The target is a bacterial HTH arsR-type domain-containing protein: MRTQNKIYVLHANICKALGHAVRIEIIDILGNKEMTFGTLLEKIGGPKSNLSQHLTSMTTKGILLQRKEGLNVYYKLSSKKVSFACRTMREVLMDNLKKQNKMIKNII

The starting design is an 81-residue minibinder: SPDEEALADFQGALAAEADFVREVLENGEPSDESTRRWRDELDEASPAARRLRDSGNPDDAASFEEDIRDQTELLRQLAPD

In silico complex, binder last:
């Protein structure tokens, strides 16, 4: 099945790339900061190859920027828009949870 | 190690994806060369993810397999028939 508009396909793809819990955690941990791979591994945990895969994918898709200095590789968010988008979607989640809580309390 | 081999094959597929997507954004369509290259890289990356799963690291492999599936679907949606 083919899409009718390539921009919607590409837009859906970048949204899909953000749809990983580990990647959301990376975005939150980074914030406005720049961190080495080692620092991110210490904070995130899990297998080294798995974190490397997430960081490489996010960098290639333009979510992160990579900078090499000597033997260290540093990562940061490519734009404040990345943080803003994730925060906005989290606010939608939290608003929905608040509505559910009010409905439950009103019934009881 | 199997993890390093899988990561290298996966990185090749990601680089090919980036080139392909750049052509679509700049030219409105991909070239036949970039389409073939990405398809070839995905064909190389897919067995690497399976080997990682079979080596006893299923959680590691799941992330690789998901990215490969996402790349394969994007190629199918954007590549010419």
């Amino acid at each position: 099945m083919r899409t009718q508009n390539k921009i919607y396909v590409l837009h859906a793809n970048i949204c899909k790339a953000l749809g990983h819990a580990v990647r959301i955690e990376i975005i939150d941990i980074l914030g406005n900061k720049e961190m080495t791979f080692g620092t991110l591994l210490e904070k995130i945990g899990g297998p080294k190859s798995n974190l490397s895969q997430h960081l490489t994918s996010m960098t290639t898709k333009g979510i992160l920027l990579q900078r090499k200095e000597g033997l260290n590789v540093y990562y940061k968010l490519s734009s404040k828009k990345v943080s803003f988008a994730c925060r906005t979607m989290r606010e939608v989640l939290m608003d929905n949870l608040k509505k559910q809580n009010k409905m439950i309390k009103n019934i009881i | 190690s199997p993890d390093e081999e899988a990561l290298a094959d996966f990185q090749g597929a990601l680089a090919a994806e980036a080139d392909f997507v750049r052509e679509v954004l700049e030219n409105g369509e991909p070239s036949d060369e970039s389409t073939r290259r990405w398809r070839d890289e995905l064909d190389e990356a897919s067995p690497a993810a399976r080997r990682l799963r079979d080596s006893g690291n299923p959680d590691d492999a799941a992330s690789f397999e998901e990215d490969i599936r996402d790349q394969t679907e994007l190629l199918r949606q954007l590549a010419p028939d």

Binder helices 1 and 3 lie against a mostly helical site, formed by target residues from K6 to R23 and from P47 to K61. All structures and binding outcomes here are computed predictions, not measurements. Each variant is compared with its parent, the best design so far, and replacements are always in the binder. They carry forward only when a variant becomes the parent.

## Variant 1

L74F replaces a helix 3 leucine that rests against target N13. Is the variant predicted to bind more poorly than the parent, or at least as well?

Result: More poorly, and the model finds no reliable pose. The larger ring may be hard to accommodate in this parent.

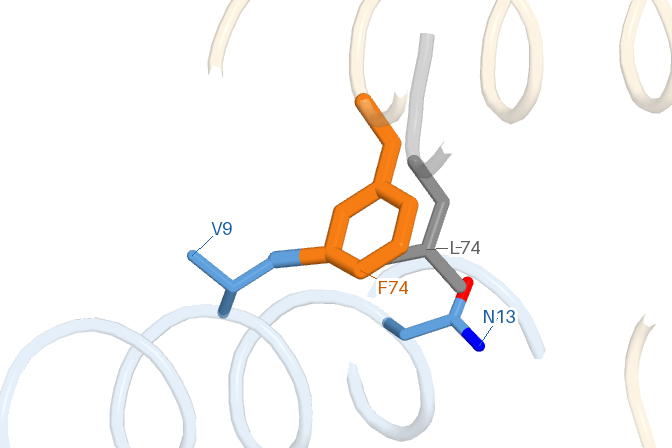
L74F near target V9 and N13, with the old side chain gray, the new one orange and target residues blue. These views use one predicted model apiece and draw its polar contacts as dashes; the text goes by what most predictions agree on, which may be fewer bonds.

## Variant 2

V24I alters a helix 1 contact with target K6, and Q77L a helix 3 contact with target V9. What is the likely effect?

Result: No real change in predicted binding. Both new side chains keep the same partners, which suggests that the extra hydrophobicity is tolerated.

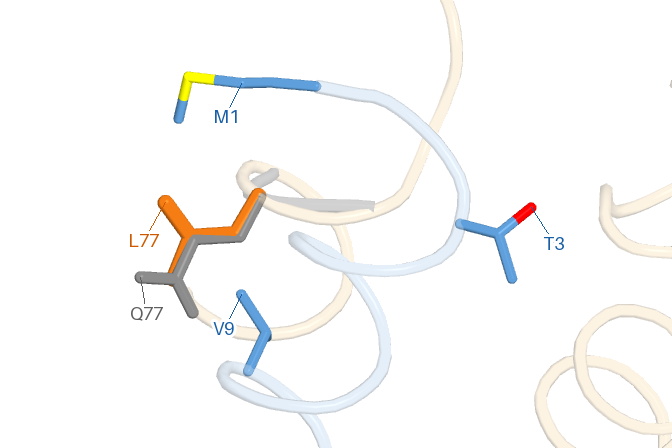
Q77L beside target M1, T3 and V9.

## Variant 3

Q11K and L14M on helix 1 join Q77L. Binder Q11 touches target T56, L14 spans target T56, S57 and T60, and Q77 meets target V9. Is an improvement predicted?

Result: Yes, and this becomes the parent. M14 and L77 keep those partners, K11 only grazes target S52 and T56, and binder F10 and S63 add contacts with target T56 and Q53, respectively. Flexible methionine may fit this surface better, but no replacement earns the credit alone.

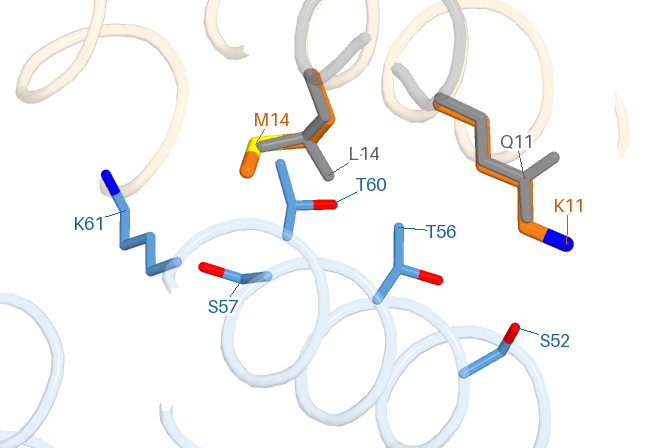
L14M and Q11K with target S52, T56, S57 and T60.

## Variant 4

V21E on helix 1 comes with F64V and L77K on helix 3. V21 touches target L10, F64 target S49 and Q53, and L77 target V9. How does predicted binding change?

Result: It erodes sharply, leaving no dependable pose. Charges beside nonpolar target residues and the loss of a broad ring could both contribute.

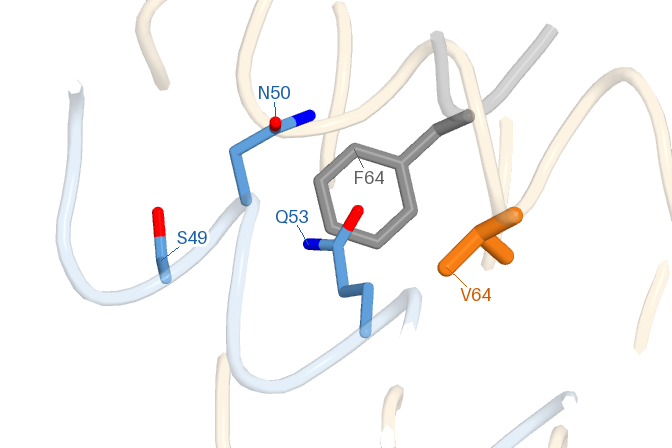
F64V near target S49, N50 and Q53.

## Variant 5

E17R replaces the helix 1 glutamate that forms a salt bridge with target K61. Is the prediction a stronger binder, a weaker binder or no change?

Result: A much weaker binder, which the model cannot place with confidence. Reversing the charge probably turns attraction to the lysine into repulsion.

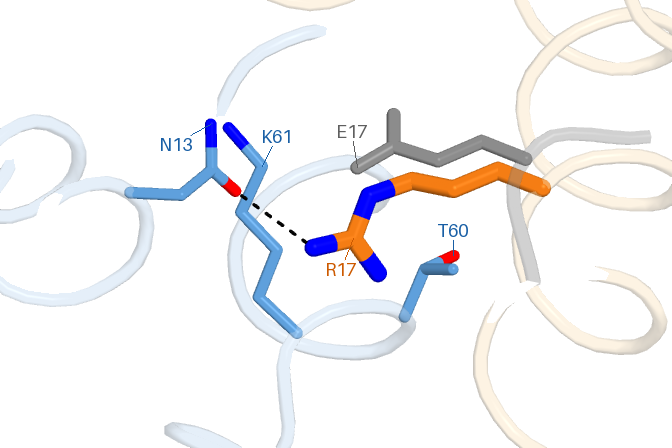
E17R with target N13, T60 and K61.

## Variant 6

L7G on helix 1 accompanies F64I. Both old residues lie against target S49 and Q53, and L7 also reaches target S52. Is binding expected to be poorer, comparable or stronger?

Result: Far poorer, with no trustworthy pose. Glycine removes a side chain and may loosen the helix, while isoleucine may not cover the ring's surface.

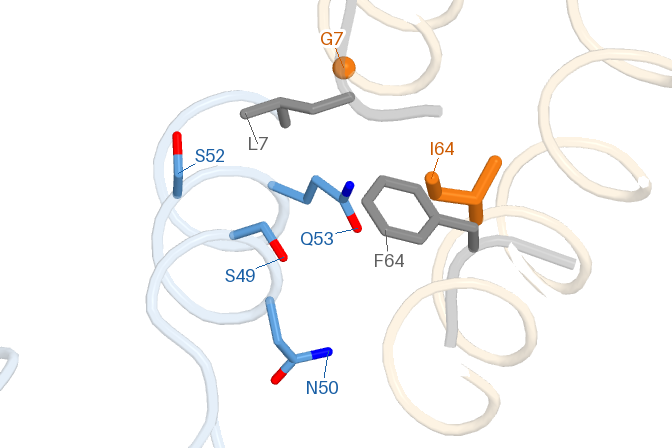
F64I and L7G around target S49, S52 and Q53.

## Variant 7

K11Q restores glutamine where lysine grazes target S52 and T56, and P80A changes a loop residue with no lasting target contact. What is the likely effect?

Result: A predicted loss in binding. Q11 grazes the same residues and A80 finds no steady partner, so the contacts do not explain it.

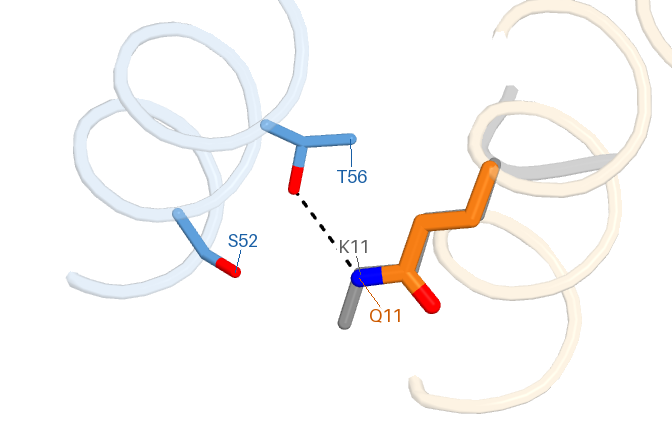
K11Q beside target S52 and T56.

## Variant 8

L7I and F10Q on helix 1 come with E66D on helix 3. L7 touches target S49, S52 and Q53, F10 target Q53 and T56, and E66 target H20. Is an improvement predicted?

Result: No, a step backward. D66 and Q10 keep their partners, and Q10 adds a hydrogen bond to the target Q53 backbone. However, I7 retains only target S49, and binder M14 loses target T56. The lost packing may outweigh the new bond.

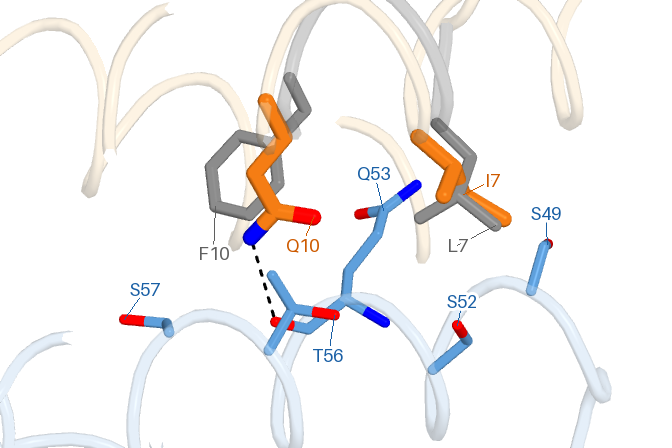
F10Q and L7I with target S49, S52, Q53 and T56.

## Variant 9

L74F is now made in the current parent, where L74 still rests on target N13. How does predicted binding change?

Result: It stays about level. F74 touches target V9 as well as N13, but binder F10 loses target T56, and binder L25 and L78 lose target L10. These shifts may cancel, and the ring's effect seems to depend on the parent.

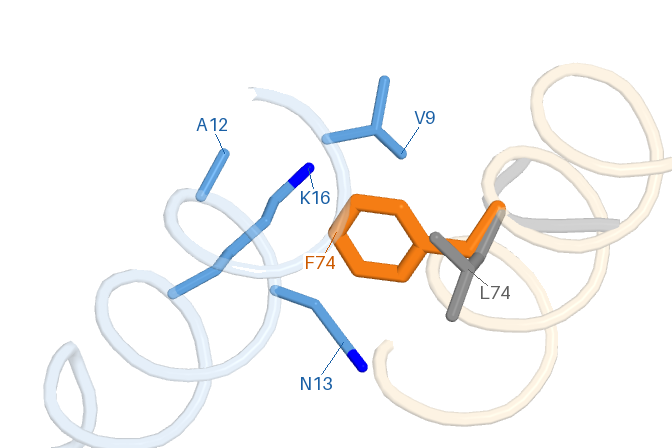
L74F among target V9, A12, N13 and K16.

## Variant 10

K11M changes a residue that skims target S52 and T56, and L78M a helix 3 residue nestled against target K6, V9 and L10. Is predicted binding stronger, weaker or unchanged?

Result: Much weaker, with no reliable placement. The patch may prefer leucine's branched shape, though losing the binder's lysine could also matter.

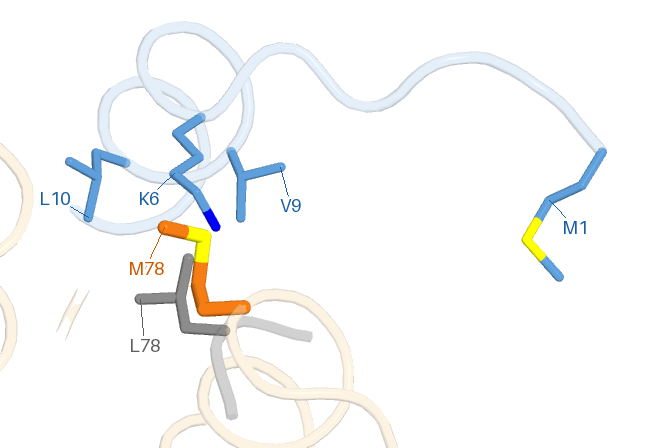
L78M with target M1, K6, V9 and L10.

## Variant 11

V24S replaces a valine now just brushing target K6, and F64H the ring against target S49 and Q53. Is the variant predicted to bind more poorly than the parent, or at least as well?

Result: Far more poorly, and its pose is uncertain. Both replacements add polarity, which may undermine packing at the interface or within the binder.

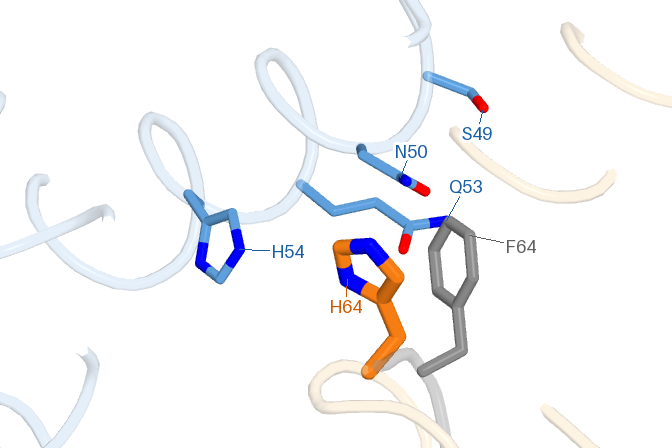
F64H near target S49, N50, Q53 and H54.

## Variant 12

E17L puts leucine in place of the glutamate paired with target K61. What is the likely effect?

Result: A large predicted loss, with no convincing pose. Neutral leucine and positive arginine both fare badly here, suggesting that the salt bridge itself matters.

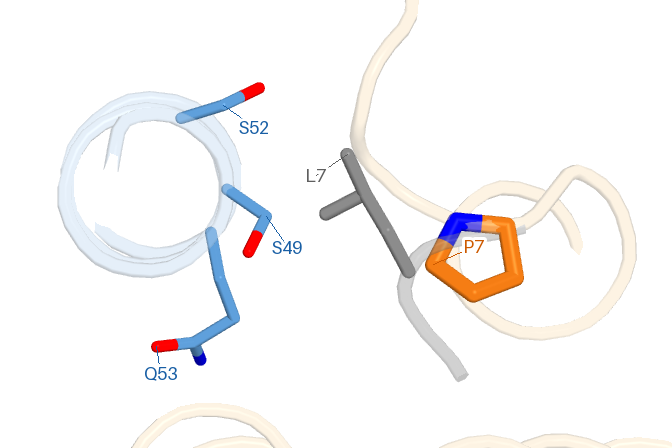
L7P near target S49, S52 and Q53.

## Variant 13

L7P puts proline in helix 1, where leucine touches target S49, S52 and Q53. Is an improvement predicted?

Result: No, a step backward. P7 makes no lasting contact and the pose shifts, with binder D3 losing target S49 and binder F10 losing target T56. Proline probably distorts the helix as well as removing leucine's packing.

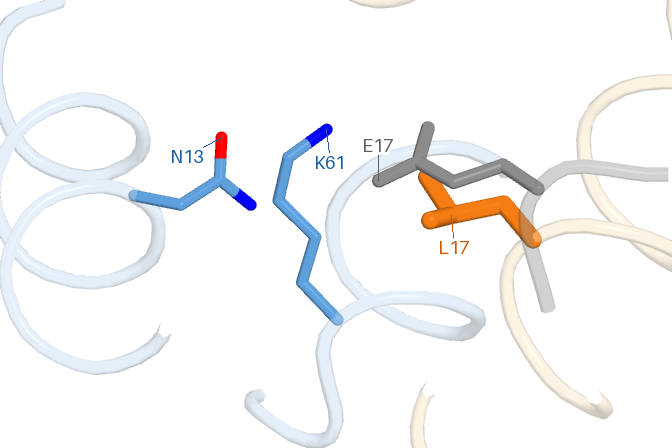
E17L beside target N13 and K61.

## Variant 14

L25I on helix 1 joins L74F and L78E. L25 touches target L10, L74 target N13, and L78 target K6, V9 and L10. How does predicted binding change?

Result: It falls steeply, and no dependable pose emerges. A charge against target V9 and L10 is a plausible cause, but the replacements cannot be separated.

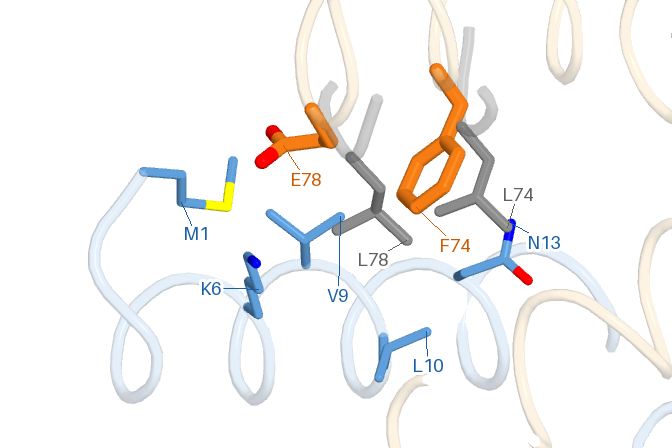
L78E and L74F, laid onto the earlier design's pose, near target K6, V9, L10 and N13.

## Variant 15

Q71E changes a helix 3 glutamine that has no steady target partner. Is predicted binding stronger, weaker or unchanged?

Result: Much stronger, and this becomes the parent. E71 forms a salt bridge with target K61, while binder F10 gains target S57 and binder L78 loses target L10. A second carboxylate at that lysine, alongside binder E17, probably explains the gain.

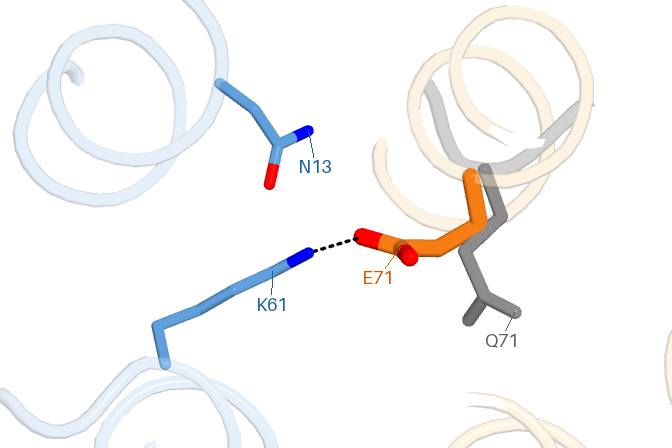
Q71E with target N13 and K61.

## Variant 16

D3E on helix 1 accompanies D60R and S63N on helix 3. D3 touches target S49, D60 meets target P47 and N50, and S63 hydrogen-bonds to target Q53. Is binding expected to be poorer, comparable or stronger?

Result: Poorer. E3 gains a hydrogen bond to target S49, but R60 loses target N50. N63 touches that asparagine yet keeps only its backbone bond to target Q53. The larger helix 3 side chains may disrupt a close polar fit.

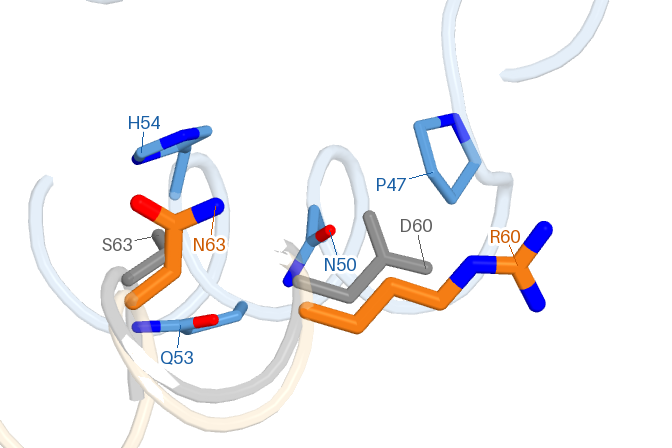
S63N and D60R around target P47, N50 and Q53.

## Variant 17

P47A changes the binder's own P47, on helix 2 and without steady target contact. D60V replaces the aspartate against target P47 and N50. What is the likely effect?

Result: A predicted gain, making this the parent. V60 keeps both partners and the backbone hydrogen bond to target N50, A47 remains unengaged, and binder L77 gains target M1. Valine may suit the target's nonpolar proline ring, though A47 could help indirectly.

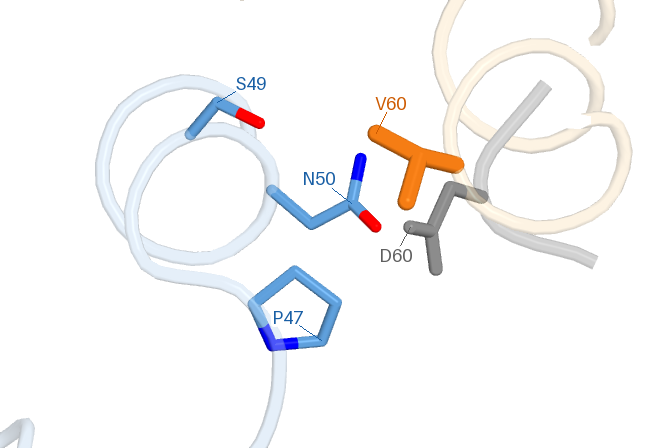
D60V beside target P47, S49 and N50.

## Variant 18

V24D replaces the valine brushing target K6, and F64N the ring against target S49 and Q53. Is an improvement predicted?

Result: No, a large step backward. D24 forms a salt bridge with target K6, but N64 scarcely reaches target Q53, and binder V60 and S63 lose their backbone hydrogen bonds to the target. Removing the ring probably costs more than the bridge supplies.

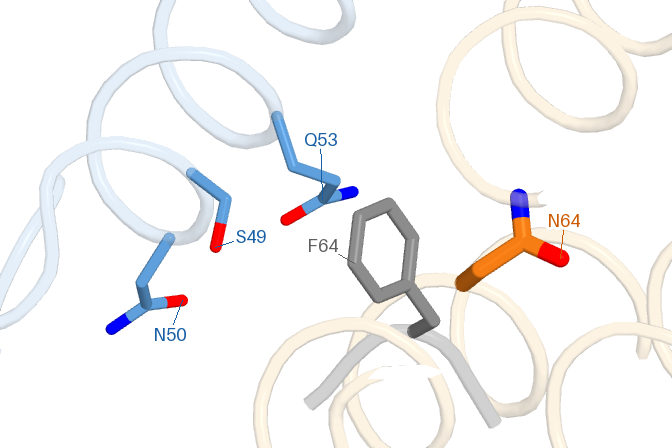
F64N near target S49, N50 and Q53.

## What the target wants

The best design is variant 17, which carries Q11K, L14M, P47A, D60V, Q71E and Q77L and is predicted to bind far better than the start: SPDEEALADFKGAMAAEADFVREVLENGEPSDESTRRWRDELDEASAAARRLRDSGNPDVAASFEEDIRDETELLRLLAPD

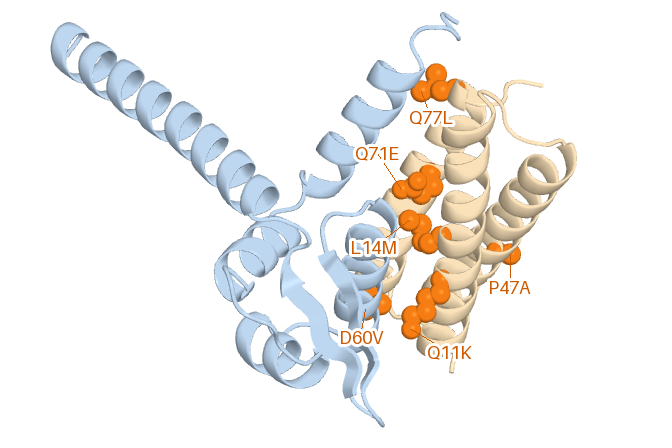
The final complex, with the target pale blue, the binder pale orange and changed side chains as orange spheres.

The predictions most clearly favor glutamates at binder positions 17 and 71, both paired with target K61 and each tested alone. Binder D67 bridges to target R23, though it is never varied.

They also favor substantial nonpolar side chains at binder L7, F10, M14 and F64, along the target helix from S49 to T60. Nearby, binder V60 suits target P47, and the small binder S63 hydrogen-bonds to target Q53. At the other end, binder V21, L77 and L78 cover target V9 and L10. Most of this evidence comes from combined replacements, so individual preferences are less certain.

The predictions argue against removing the acid at binder position 17, putting glycine or proline at 7, replacing phenylalanine at 64 with something smaller or more polar, and placing charges against target V9 and L10.